User: What surface does this 72-residue minibinder cover on its target, a bacterial TusA family sulfurtransferase?

Target: MEHEIKKHLNLHGVACPMNFVKTKLALEELESGEYLEVILDEGEPMLNVPRSLKEEGHRVVKVEPIGETFRVVVKKG

Starting binder: GSDDDLIRELEEAFREFQKRFPDEDDEDARELQQLVKEFAEMVKNNPEFRKRSKSAIRAVIDLLRSELEEAR

Folding the sequences together gives this model.
Amino acid sequence: MEHEIKKHLNLHGVACPMNFVKTKLALEELESGEYLEVILDEGEPMLNVPRSLKEEGHRVVKVEPIGETFRVVVKKG
Amino acid sequence: GSDDDLIRELEEAFREFQKRFPDEDDEDARELQQLVKEFAEMVKNNPEFRKRSKSAIRAVIDLLRSELEEAR
């Protein structure tokens, strides 16, 4: 399923909690139902950021490997 | 090994999710099912991806379990 990405955020190399803060700030620029693409590292970013976004009412709709990172698409809640 | 356990856990979580949220429920459930179907195929077809992606696999499992918990 292809999504129209409104905003792209590359967080390669960005550790928690700053990656989480930046993702939340990016989502504030979107309207409900719009999509954010976030690039996250394996490890704590992948464990923590998607969970925190779901807790705040957003939905992860895609997880795709890109090289050593992951492309995560988030639908703003 | 621990990789096999993690894959089994992903498969179990996905089966439970499919039973609870059949494809015809709503768009949100369909999107998550599509995510997991695509992700599970990548995991199944690529042993090196399984090794490098334990946190990503856990994250998908946790997303599925969170949806199951909220549906109770």

Advisor: It covers a strand and a neighboring helix, where hydrophobic patches lie among positive charges. Binder helix 2 follows the target from R59 to P65, while helix 3 reaches target E42, M46, L47, K54 and F70. All structures here are computed rather than measured, so every effect on binding is a prediction.

User: What does M42L do in the first round?

Advisor: The modelled interface deteriorates sharply. Binder M42, in helix 2, rests against target P65, but with leucine the binder cannot be placed reliably. The branched hydrophobic side chain may fit this spot poorly. Methionine stays.

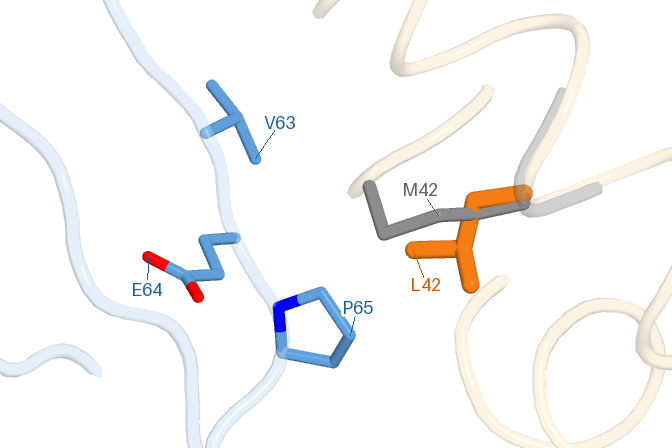
M42L is overlaid on the earlier pose near target V63, E64 and P65, with the old side chain gray, the new one orange and target residues blue. These views use one predicted model apiece and draw its polar contacts as dashes; the text counts only contacts that most of the models share.

User: What about S53A?

Advisor: Predicted binding is stronger, making this the best design so far. Both side chains touch target F70 from helix 3. Losing the hydroxyl plausibly suits that aromatic neighbor, and alanine also favors a helix.

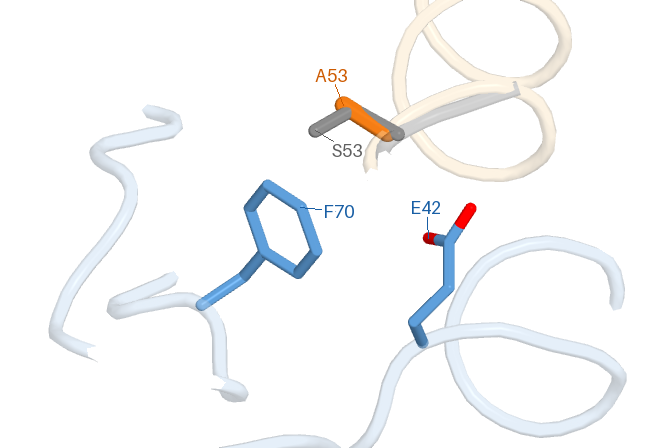
S53A is shown with target E42 and F70.

User: How does L35M fare?

Advisor: It scores level with the best design so far, so leucine stays. From helix 2, leucine spans target V60, V61, K62 and V63. The more flexible methionine keeps only V61 and K62, at no evident cost here.

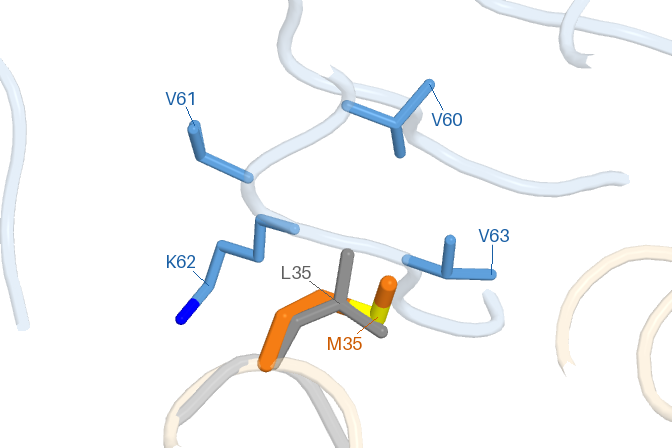
L35M is shown beside target V60 through V63.

User: And E67D?

Advisor: Predicted binding is essentially unchanged, and the mutation is set aside. Glutamate in helix 3 lies against target K54 and forms salt bridges with it and target R59. The shorter aspartate retains just the K54 bridge, while binder E70 loses its own bridge to that lysine.

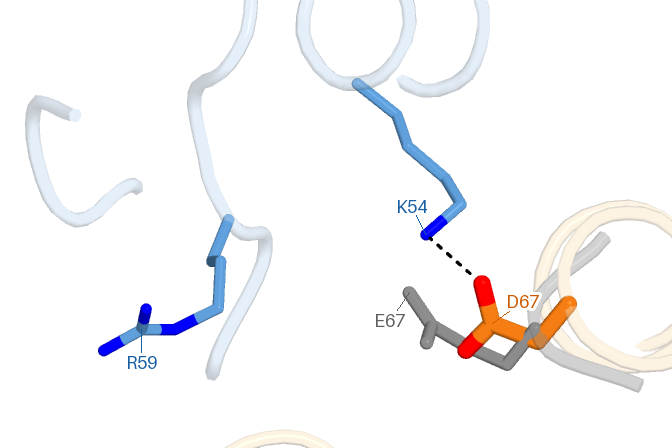
E67D is shown with target K54 and R59.

User: What happens with N46S?

Advisor: It is predicted to weaken binding, so asparagine stays. Neither residue makes lasting target contact from this binder loop. Binder A56 does lose its packing against target M46, which suggests an indirect effect on how helix 3 sits.

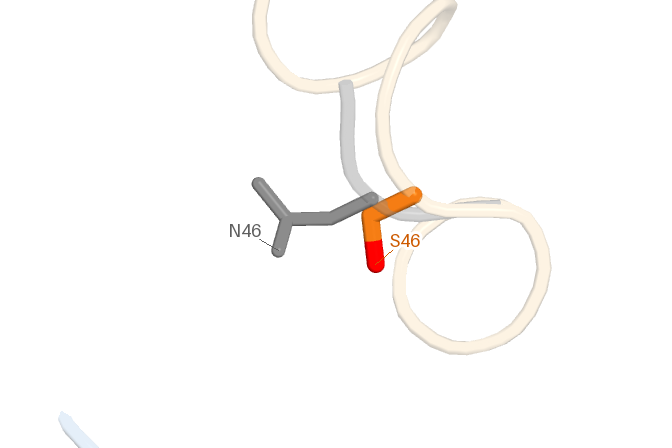
N46S is shown with no target residue near enough to draw.

User: What does F39M do?

Advisor: The modelled interaction gets much weaker. Binder F39, in helix 2, leans on target V63, whereas the methionine variant has no dependable bound arrangement. The rigid ring may give support that a flexible chain cannot, and it is retained.

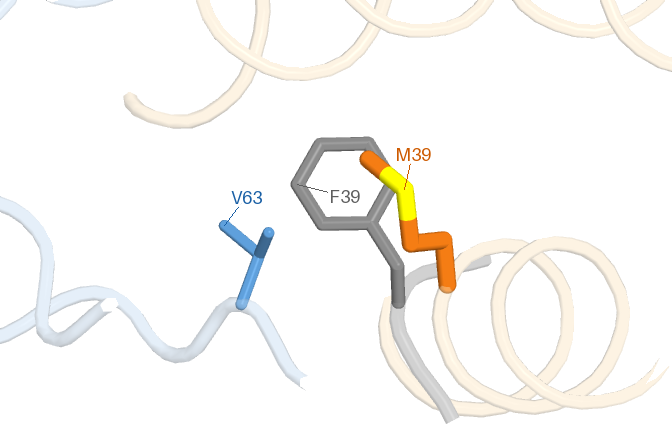
F39M is shown beside target V63.

User: How about K19R+M42N+E67D?

Advisor: The modelled interface improves, and all three carry forward. Binder position 19, in helix 1, has no persistent target contact either way. Asparagine at 42 keeps methionine's contact with target P65 but drops the one with E64. Aspartate at 67 gives up packing against target K54, yet this time bridges both K54 and R59. E67D alone is neutral, and no single mutation can be credited for the gain.

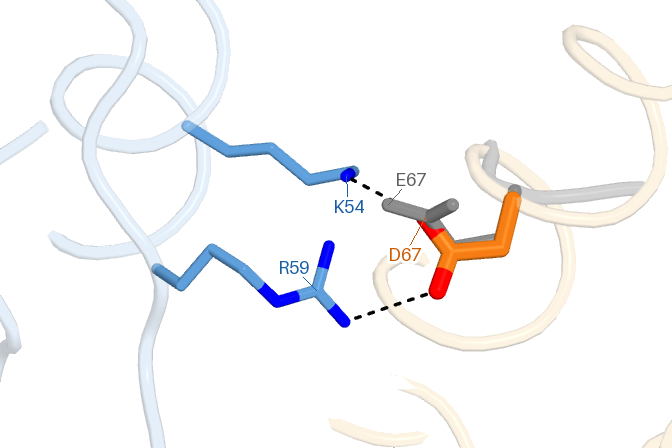
E67D, from this combination, is shown with target K54 and R59.

User: What comes of R30K+S55A?

Advisor: The pair scores far below the best design so far and is dropped. Binder R30, in helix 2, has no stable target partner. Binder S55, in helix 3, nestles against target G43 and L47 and makes a backbone hydrogen bond to target E42. The variant's placement is uncertain. Losing the serine hydroxyl may matter, but the two mutations are not separated.

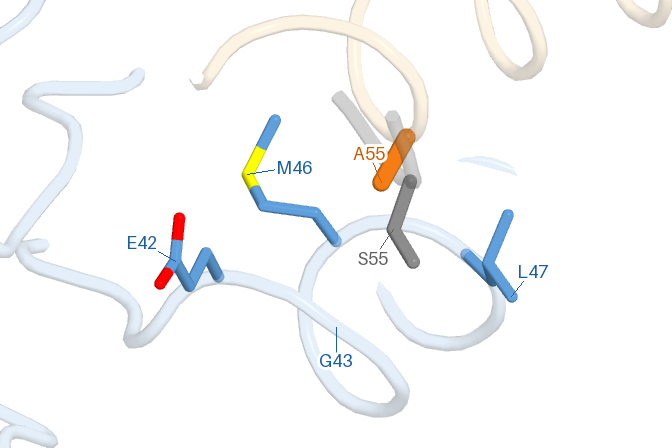
S55A is shown with target E42, G43, M46 and L47.

User: And R52G+D62E?

Advisor: Together they are predicted to strengthen binding, and both are kept. In helix 3, arginine at 52 only grazes target E42, and glycine grazes E42 and F70. Aspartate at 62 has no regular partner, while glutamate forms a salt bridge with target R51. Binder D28 also gains a backbone hydrogen bond to target R59. Glutamate's longer reach is a plausible contributor, though the gain belongs to the pair.

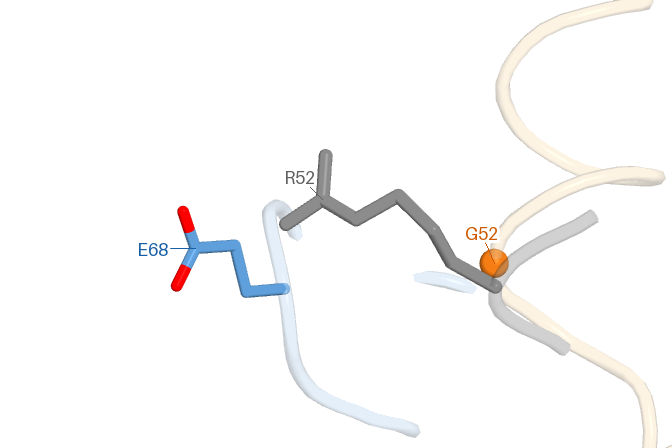
R52G is shown with target E68.

User: What does F49V change?

Advisor: The modelled interaction gets stronger, so valine joins the best design so far. Phenylalanine in helix 3 contacts target P65 and F70, while valine touches only P65. A smaller hydrophobic group may be easier to accommodate, but the contacts alone do not explain the gain.

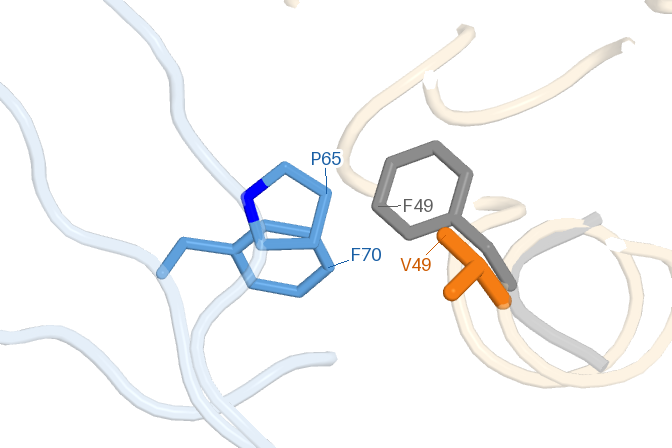
F49V is shown beside target P65 and F70.

User: How does L35M fare in this background?

Advisor: Predicted binding is weaker, and leucine remains. Methionine holds target V61, K62 and V63 but misses V60. Binder E27 loses its salt bridge to target K75, although binder E31 and L63 pick up contacts with target M1 and K54, respectively. Methionine also misses V60 in the earlier, neutral round, so its cost seems to depend on the surrounding sequence.

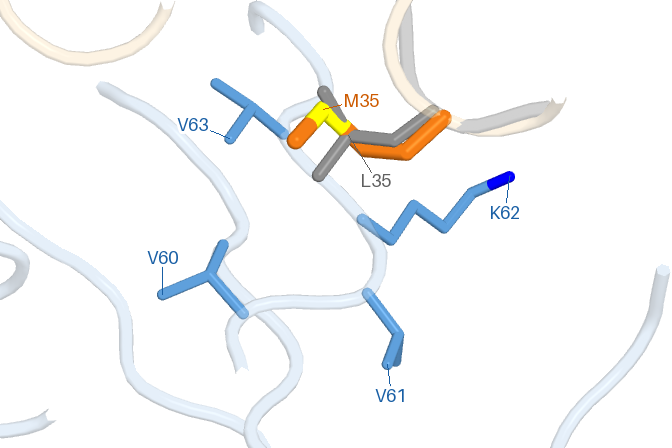
L35M is shown against target V60, V61, K62 and V63.

User: What about L32A?

Advisor: The modelled interface deteriorates greatly, so alanine is rejected. Either residue merely brushes target R59 from helix 2. Binder D28 loses its backbone hydrogen bond to that arginine, while binder L63 gains contacts with target P50 and K54. Leucine's bulk may brace the binder's helices and so position its neighbors.

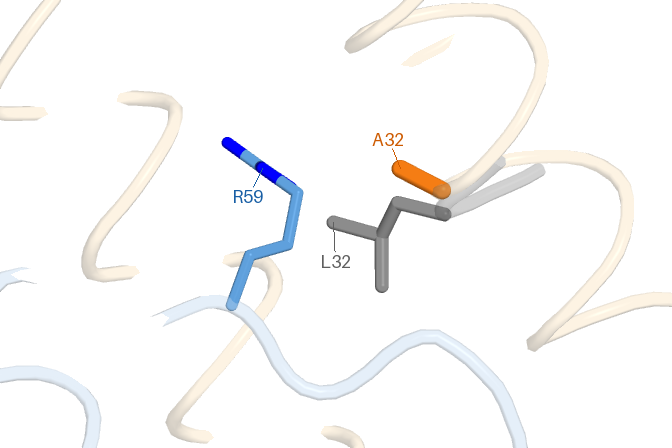
L32A is shown with target R59.

User: And Q34E?

Advisor: The modelled interaction holds about steady, and glutamine stays. Neither side chain consistently reaches the target from this helix 2 position, so the added charge has no lasting partner there.

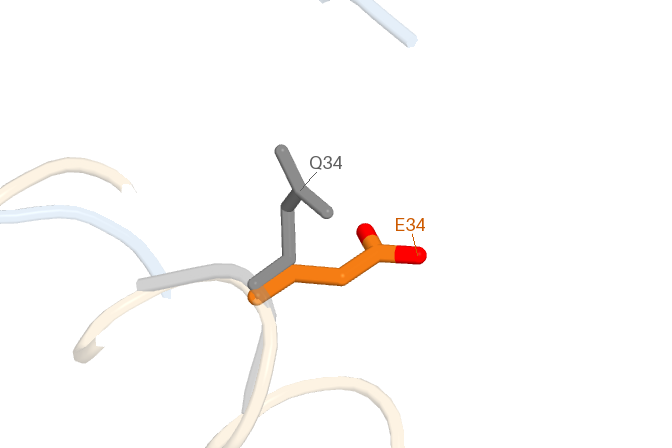
Q34E is shown with no target residue in drawing range.

User: What happens with L35Q+S55Y+E62D?

Advisor: Predicted binding is far weaker, with no trustworthy placement of the binder, and none is adopted. Glutamine puts a polar group where binder L35 meets the target's valines. Tyrosine may crowd the spot binder S55 occupies by target G43 and L47. Aspartate shortens the side chain that pairs with target R51. Any of these could contribute.

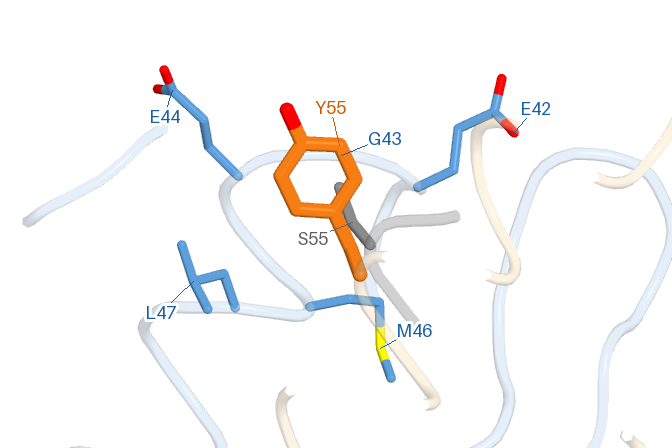
S55Y is shown with target E42, G43, E44, M46 and L47.

User: What does N46S do on the current design?

Advisor: It scores about even with the best design so far and is not kept. The loop position again lacks sustained target contact with either residue. This time binder A56 keeps its contact with target M46, consistent with an indirect effect that depends on background.

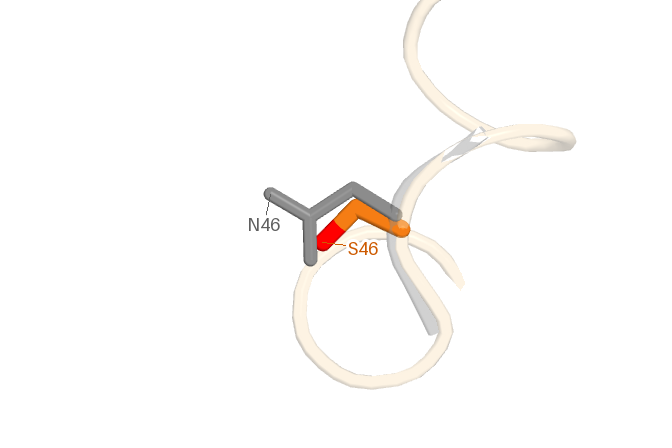
N46S is shown without any nearby target residue.

User: How about E38H?

Advisor: Predicted binding hardly moves, so glutamate stays. Its salt bridge from helix 2 to target K62 gives way to histidine packing against target K62 and E64. One kind of contact may offset the other.

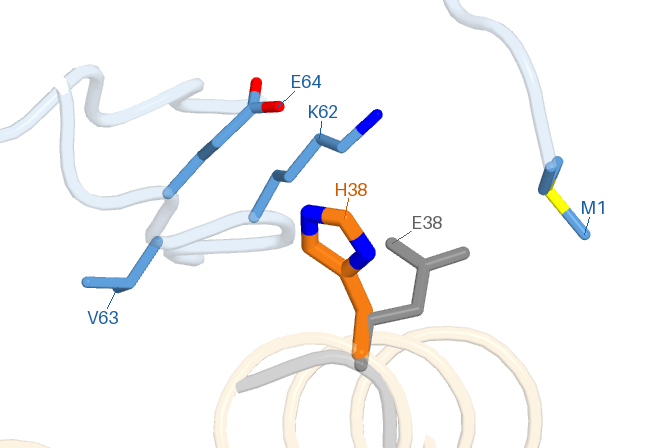
E38H is shown with target M1, K62, V63 and E64.

User: And I7L+R58Q?

Advisor: The modelled interface is comparable, and neither carries forward. Binder position 7, in helix 1, has no steady hold on the target before or after. In helix 3, glutamine at 58 lies against target L47 as arginine does, suggesting that this contact needs no positive charge.

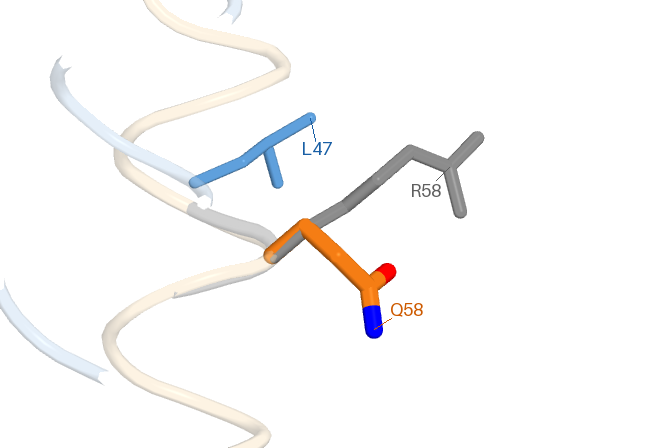
R58Q is shown beside target L47.

User: Which design is best overall?

Advisor: The one carrying K19R+M42N+F49V+R52G+S53A+D62E+E67D, whose predicted binding is far stronger than the starting binder's and whose interface is modelled with confidence.

Final binder: GSDDDLIRELEEAFREFQRRFPDEDDEDARELQQLVKEFAENVKNNPEVRKGAKSAIRAVIELLRSDLEEAR

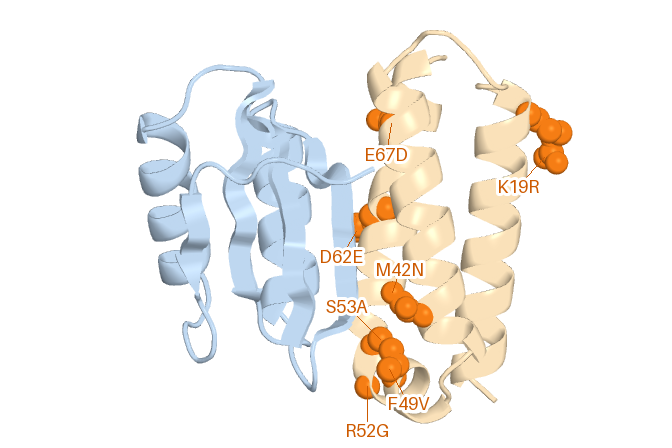
The final complex shows the target in pale blue and the binder in pale orange, with side chains that differ from the start as orange spheres.

User: What does this target want from a binder?

Advisor: The predictions favor a hydrophobic center, with binder L35 and F39 on the target's V60 to V63 strand and a bulky L32 nearby. Compact binder residues suit the adjoining surface: N42 and V49 at target P65, A53 and A56 at target F70, and S55 by target G43, where the backbone of binder residues 54 to 56 hydrogen-bonds to target E42.

Around this, they favor acidic side chains facing the target's positive charges. Binder E27, D28 and E31 pair with target K75, binder D28 and D67 with target R59, binder E62 with target R51, and binder D67 and E70 with target K54.

They argue against leucine at binder position 42, alanine at 32 and methionine at 39, while methionine at 35 is neutral at best. Replacing binder S55 or making position 35 polar also looks risky, though that evidence comes only from combined mutations.